The target is a DUF4404 family protein from Pseudoalteromonas luteoviolacea.

Target sequence: MNVDQLLKDTADFLCSEFSPNAADVAEGIHKALSASKESIAELVTGRTNGKISEDDFAYELQREAKVFETELLTLQVIAKATVVKMCDAAIRFILKSVNPIS

Starting nanobody, numbered sequentially like the target: QVQLAETGGGLVQPGGARTLSCAASESLDEFFDVGWYRQAPGKPRELVAEIYALGYAFYGDSLKGRFTISRDNAANTVNLQMNNLAPEDTALYYCNATTFPGYKLDNYWGQGTQVTVSS

The two are predicted to dock like this:
Amino acid sequence: MNVDQLLKDTADFLCSEFSPNAADVAEGIHKALSASKESIAELVTGRTNGKISEDDFAYELQREAKVFETELLTLQVIAKATVVKMCDAAIRFILKSVNPIS
Amino acid sequence: QVQLAETGGGLVQPGGARTLSCAASESLDEFFDVGWYRQAPGKPRELVAEIYALGYAFYGDSLKGRFTISRDNAANTVNLQMNNLAPEDTALYYCNATTFPGYKLDNYWGQGTQVTVSS
Repeated sequence: MNVDQLLKDTADFLCSEFSPNAADVAEGIHKALSASKESIAELVTGRTNGKISEDDFAYELQREAKVFETELLTLQVIAKATVVKMCDAAIRFILKSVNPIS
Repeated sequence: QVQLAETGGGLVQPGGARTLSCAASESLDEFFDVGWYRQAPGKPRELVAEIYALGYAFYGDSLKGRFTISRDNAANTVNLQMNNLAPEDTALYYCNATTFPGYKLDNYWGQGTQVTVSS
């Protein structure tokens, strides 16, 4: 699993679903995801190597989503209610990307 | 009980086009995404394309550019436009819809529709 590509795809997803054509929101999303890159990379590695269960992976992603939420709120360009929805959607997108349907 | 029904399969000549349609028994708004997968004989099932609630589309690596996924909220269908078909595209095409109750992935499959590309 290429974590850089995963985060790029996650940013593209969030931008398309929540803020199309808003360049400052898009930049903010990329920056916020980059702040979590190392943590997400460790979780993804553990999940793909079978060291972390699917449930534990989801739990740890929720904890990391608090960092993402804080980063987005600090930008002061996205309403809090929208940030909460973005965090929820990001968790689900990453969960599906790492645990693909076969 | 979620039910997905695929239509639009059949025999097509190389270079031809087809549109597959997936009708859902529930509103498409109930799903995180709806997508198309395919399975050729002797091969694992693979992602073709998936589409999310507000139109973000994601494509399998080998299929980008020839296939377009779309959602029709009025008809409650997700459609796959396939162009320039080749024998390598011969497969059983499945619709899949996902949900995330409590951040746990759950999904539903249709029965599939066969697309056969023959010279």

All structures and binding effects here were computed, and none has been tested experimentally.

## Round 1

With phenylalanine 32 to tyrosine, tyrosine 52 to tryptophan, glycine 55 to alanine and threonine 98 to isoleucine in place, the binder was predicted to fall far below the starting design. Trp52 reached more of the target, but Tyr32 lost the original ring's packing on target Phe13, Arg92 and Phe93. The binder's backbone hydrogen bonds from positions 54 and 55 to target Glu17 also disappeared.

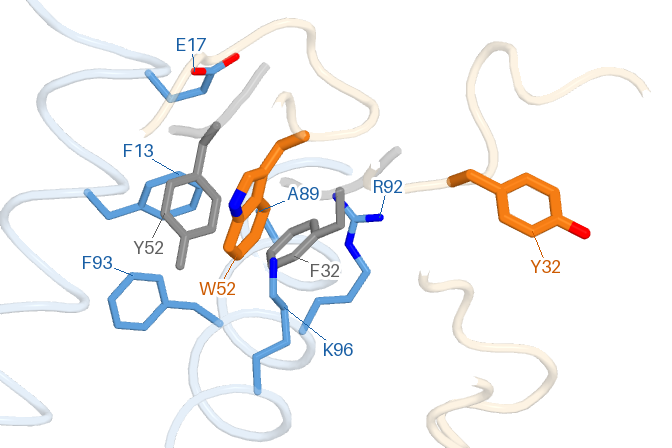
Tyrosine 52 to tryptophan and phenylalanine 32 to tyrosine near target Phe13, Arg92 and Phe93, with old side chains gray, new ones orange and target residues blue. In every panel, a dashed line is a polar contact in that particular model; only those that persist from model to model count as bonds in the text.

## Round 2

Changing alanine 53 to serine was likely to leave binding comparable. In this CDR2 position, a side-chain hydrogen bond to target Glu17 replaced a backbone one, apparently an even trade.

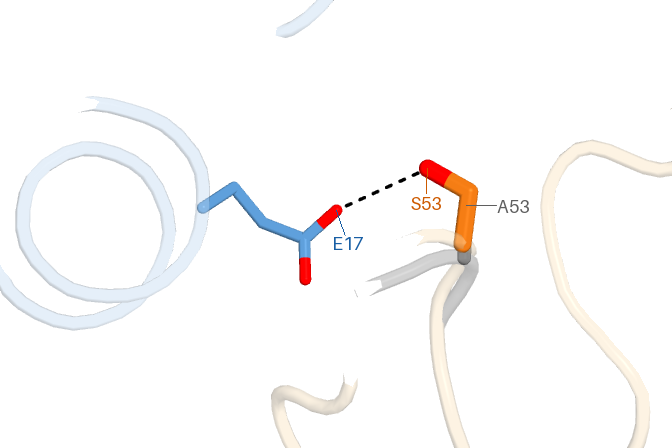
Alanine 53 to serine beside target Glu17.

## Round 3

The modeled grip of the aspartate 33 to serine variant tightened, making it the running best. CDR1 gave up a salt bridge to target Lys96, which Ser33 only grazed, but binder Phe32 now packed against that lysine. With binder Glu50 already pairing with Lys96, a second acid may have been less useful than the added packing.

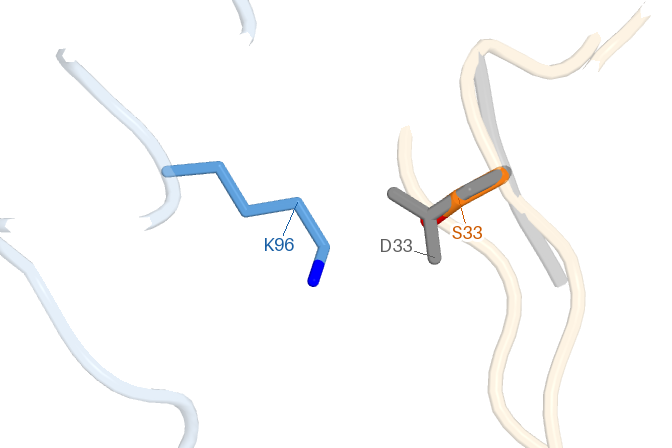
Aspartate 33 to serine beside target Lys96.

## Round 4

With glutamate 50 to serine, leucine 54 to glutamine, phenylalanine 100 to glycine and leucine 105 to alanine, the binder was predicted to badly underperform the running best. No reliable binding arrangement emerged. Removing both the acid paired with target Lys96 and the ring lying on target Arg92, Leu95 and Lys96 plausibly cost too much.

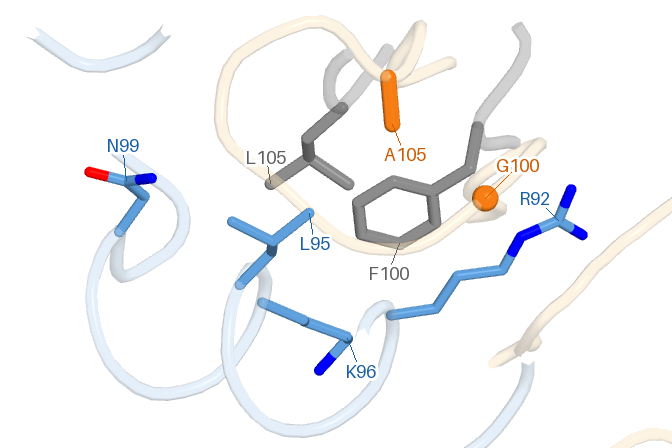
Phenylalanine 100 to glycine and leucine 105 to alanine, laid onto the earlier design's pose near target Arg92, Leu95 and Lys96.

## Round 5

Changing glutamate 50 to glutamine was expected to give poorer binding. The salt bridge to target Lys96 became a neutral hydrogen bond, and binder Asn107 lost its packing on target Ile101. A new hydrogen bond from binder Thr98 to Lys96 did not compensate, suggesting that the charge at position 50 mattered.

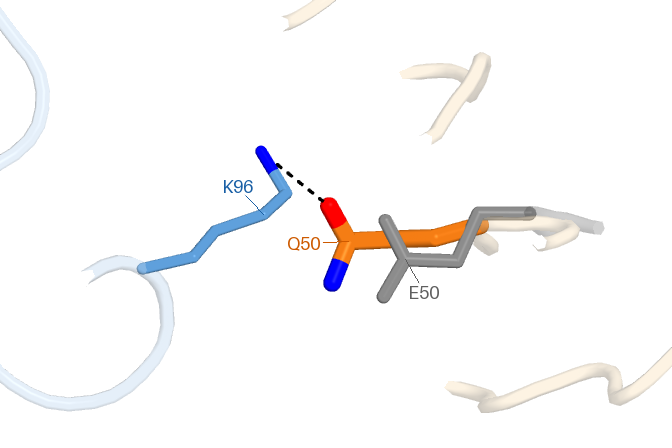
Glutamate 50 to glutamine beside target Lys96.

## Round 6

The predicted grip loosened sharply with tyrosine 52 to phenylalanine, tyrosine 103 to asparagine, lysine 104 to leucine and asparagine 107 to aspartate. Phe52 preserved its predecessor's contacts, but the binder shifted. In CDR3, Asn103 lost the tyrosine's broad packing and hydrogen bond to target Asp88, Leu104 could not keep the salt bridge to target Asp55, and Asp107 only brushed target Ile101.

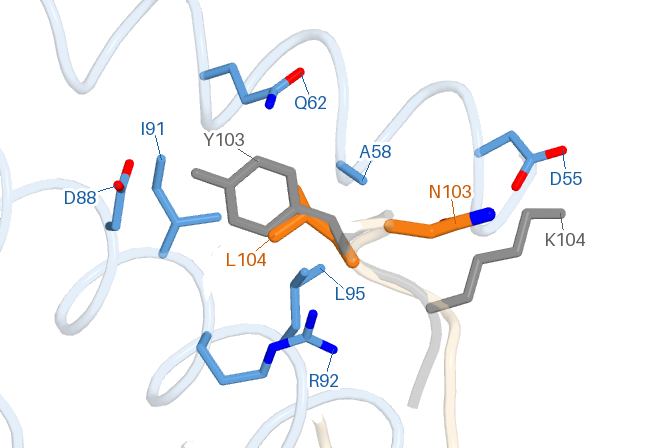
Tyrosine 103 to asparagine and lysine 104 to leucine near target Asp55, Asp88 and Arg92.

## Round 7

With alanine 53 to glycine, leucine 54 to lysine, threonine 98 to valine and proline 101 to aspartate, the binder matched the running best in the predictions. Lys54 held target Glu17 as leucine had, and Val98 packed on target Lys96. Gains and losses elsewhere around Glu17, Arg92 and Lys96 of the target seemed to cancel.

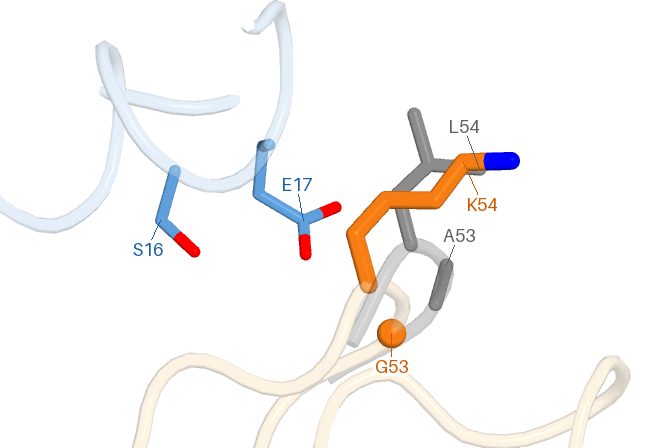
Leucine 54 to lysine and alanine 53 to glycine near target Ser16 and Glu17.

## Round 8

Binding was likely to be better with tyrosine 52 to isoleucine, alanine 53 to glycine, leucine 54 to lysine and phenylalanine 58 to lysine, and all were carried forward. Ile52 still packed on target Phe13 and Phe93, so an aromatic ring seemed unnecessary there. Lys58 lacked the old contact with target Asp9, and binder Gly55 and Tyr56 released target Glu17, while framework Arg45 gained a hydrogen bond to the backbone of target Ser102. No single change could be credited.

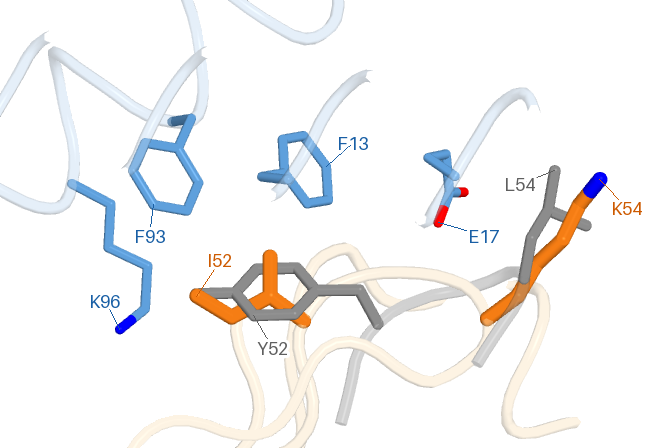
Tyrosine 52 to isoleucine and leucine 54 to lysine near target Phe13, Glu17 and Phe93.

## Round 9

The computed grip loosened with isoleucine 52 to phenylalanine, threonine 98 to glutamate, phenylalanine 100 to tyrosine and tyrosine 103 to aspartate. Asp103 made no lasting contact, and Tyr100 retained only its packing on target Arg92. These losses apparently outweighed new salt bridges from binder Glu98 to target Lys96 and binder Lys58 to target Asp9.

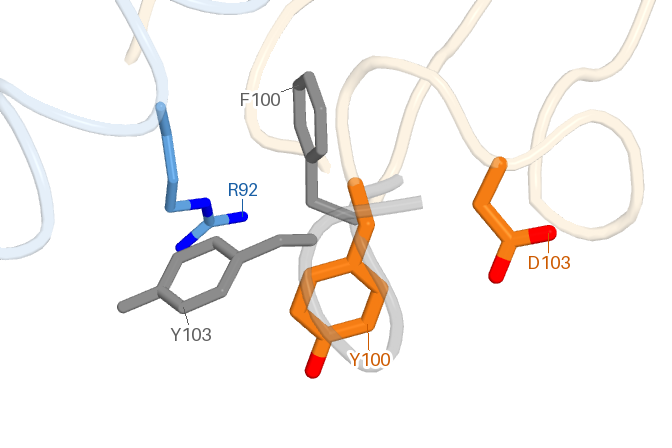
Tyrosine 103 to aspartate and phenylalanine 100 to tyrosine near target Arg92, with the old binder laid onto the new pose.

## Round 10

With serine 33 to aspartate, glycine 55 to threonine, tyrosine 56 to tryptophan and tyrosine 103 to glutamate, the binder was predicted to trail the running best by far. Asp33 restored its salt bridge and Thr55 hydrogen-bonded to target Ser16, but Trp56 lost target Asp12 and Ser16 while gaining Asp9. Glu103 packed only on target Gln62, and an acid probably suited the patch around target Asp88, Ile91 and Leu95 poorly.

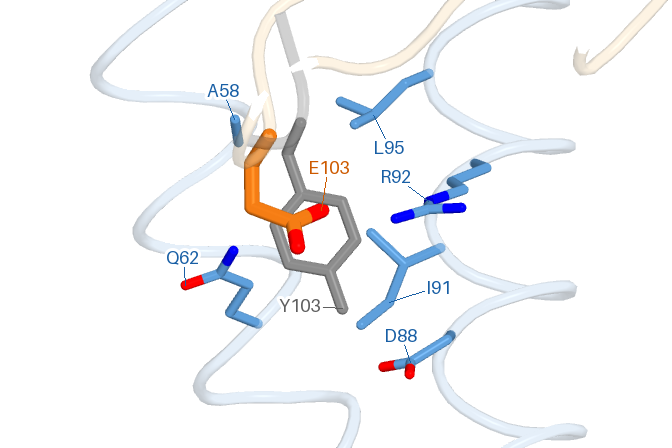
Tyrosine 103 to glutamate near target Gln62, Asp88, Ile91 and Leu95.

## Round 11

Changing phenylalanine 32 to glutamate, serine 33 to lysine, threonine 98 to arginine and asparagine 107 to proline was expected to make binding far poorer. The complex could not be modeled with confidence. Losing the Phe32 ring and adding positive charges near target Lys96 were both plausible causes.

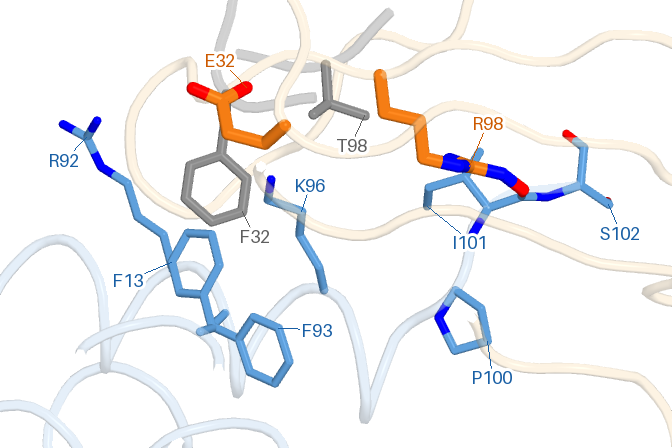
Phenylalanine 32 to glutamate and threonine 98 to arginine near target Phe13, Phe93 and Lys96.

## Round 12

The modeled grip of the glycine 55 to alanine variant neither tightened nor loosened. The added methyl only skimmed target Ser16, and a new hydrogen bond from binder Lys54 to the backbone of target Glu17 brought no clear benefit.

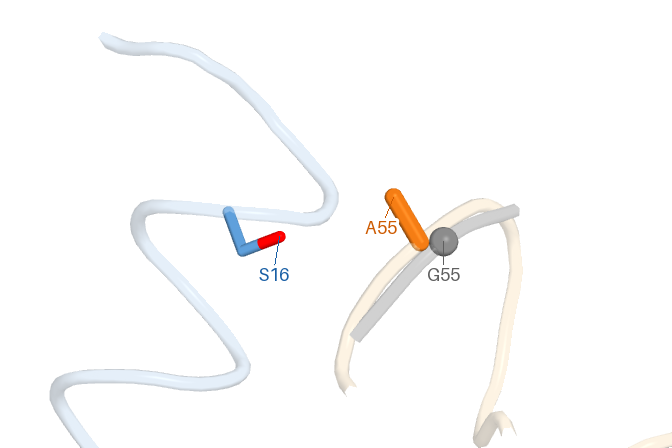
Glycine 55 to alanine beside target Ser16.

## Round 13

With lysine 54 to glutamate in place, the binder was predicted to match the running best. Packing on target Glu17 disappeared, but the binder's backbone hydrogen bond survived, perhaps explaining why reversing the charge mattered so little.

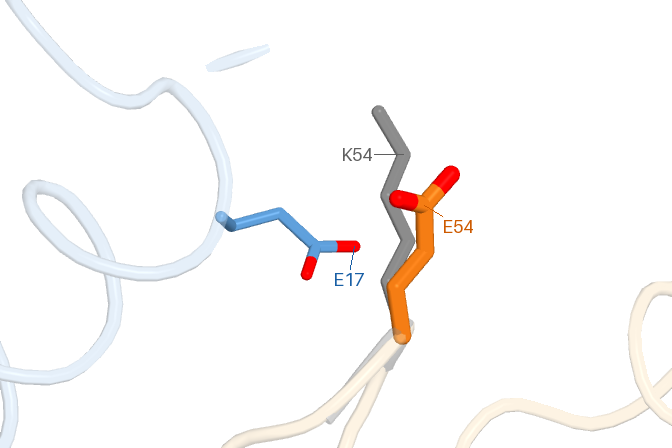
Lysine 54 to glutamate beside target Glu17.

## Round 14

Changing tyrosine 103 to tryptophan was likely to give comparable binding. The larger ring covered the same target residues, Gln62, Asp88, Ile91, Arg92 and Leu95, and hydrogen-bonded to Gln62 instead of Asp88. Broad aromatic coverage seemed more important than the particular hydrogen bond partner.

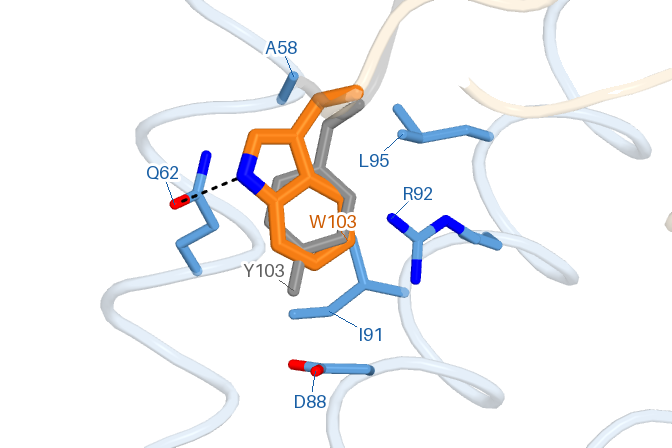
Tyrosine 103 to tryptophan near target Gln62, Asp88, Ile91, Arg92 and Leu95.

## Round 15

The predicted grip of the tyrosine 56 to valine variant loosened. Tyrosine had spanned target Asp12, Phe13, Ser16 and Phe93, whereas valine reached only Phe13. It was probably too short to bridge this surface.

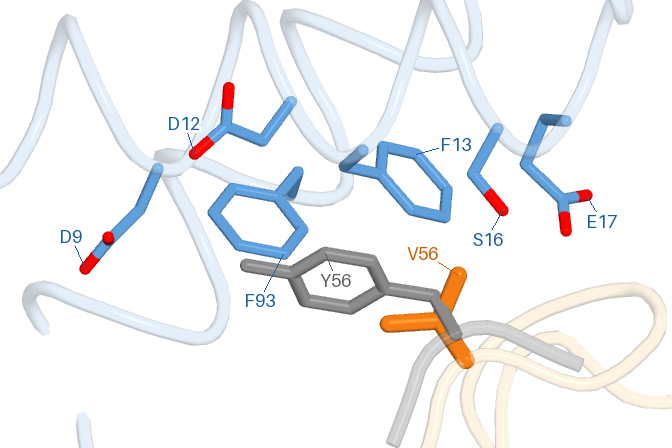
Tyrosine 56 to valine near target Asp12, Phe13, Ser16 and Phe93.

## Round 16

With lysine 54 to arginine, the binder was computed to stay level with the running best. Arginine, also long and positive, kept the packing and backbone hydrogen bond to target Glu17.

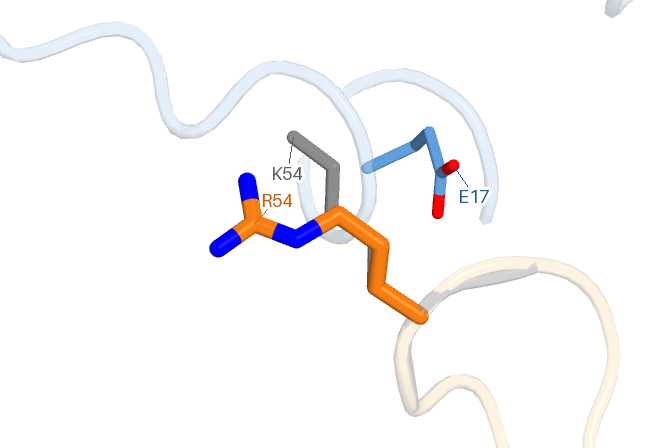
Lysine 54 to arginine beside target Glu17.

## Round 17

Changing lysine 54 to phenylalanine was expected to leave binding similar. The uncharged residue made the same contacts with target Glu17, further suggesting that this position worked through its backbone.

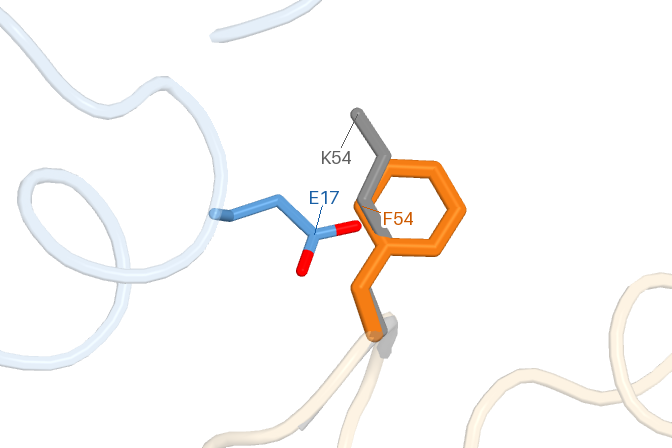
Lysine 54 to phenylalanine beside target Glu17.

## Round 18

The modeled grip of the proline 101 to glutamate variant held about steady. Neither residue touched the target consistently. Nearby, binder Leu105 gained packing on target Lys96, while binder Phe100 lost that contact and its backbone hydrogen bond to target Arg92.

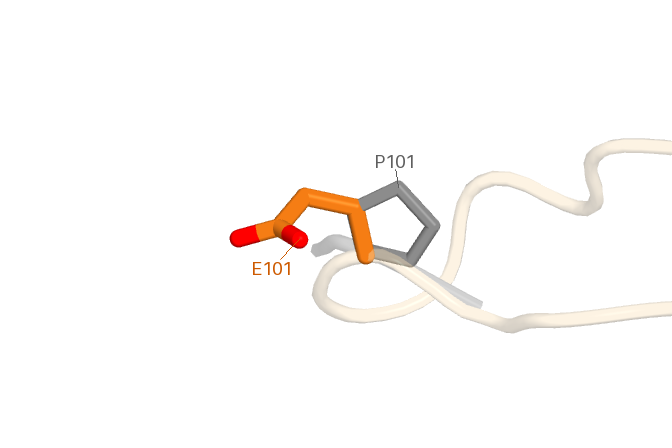
Proline 101 to glutamate, with no target residue close enough to be drawn.

## What the predictions favor

The best design overall came from round 8 and was predicted to bind far better than the start, with a confidently modeled interface. It carried aspartate 33 to serine, tyrosine 52 to isoleucine, alanine 53 to glycine, leucine 54 to lysine and phenylalanine 58 to lysine.

Final sequence: QVQLAETGGGLVQPGGARTLSCAASESLDEFFSVGWYRQAPGKPRELVAEIIGKGYAKYGDSLKGRFTISRDNAANTVNLQMNNLAPEDTALYYCNATTFPGYKLDNYWGQGTQVTVSS

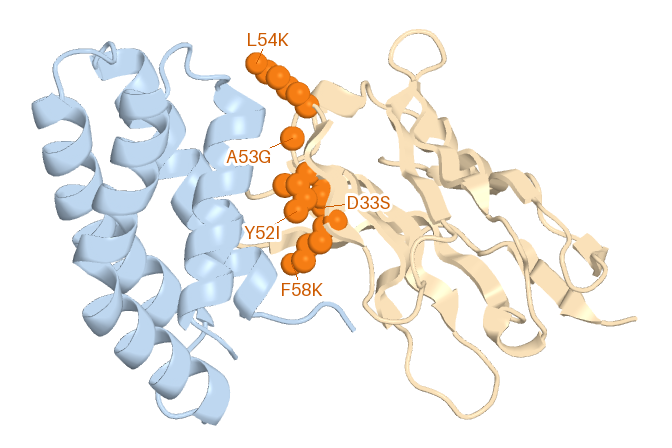
The whole final complex, with the target pale blue, the binder pale orange and side chains that differ from the start as orange spheres.

The predictions favor broad nonpolar packing on the target's helices. Binder Phe32, Ile52 and Tyr56 covered target Phe13 and Phe93, with position 56 preferring tyrosine's reach to valine's. Binder Phe100 lay on target Arg92, Leu95 and Lys96, and position 103 suited tyrosine or tryptophan. Binder Tyr37, Leu105, Asn107 and Trp109 gathered around target Ile101.

For target Lys96, the predictions favor an acid at binder position 50 and a small, neutral serine at 33. Binder position 54 accepted varied side chains while its backbone held target Glu17. They argue against neutralizing Glu50, shrinking Tyr56, or trading the rings at 32, 100 and 103 for small or charged residues, although those rings were removed only alongside other changes.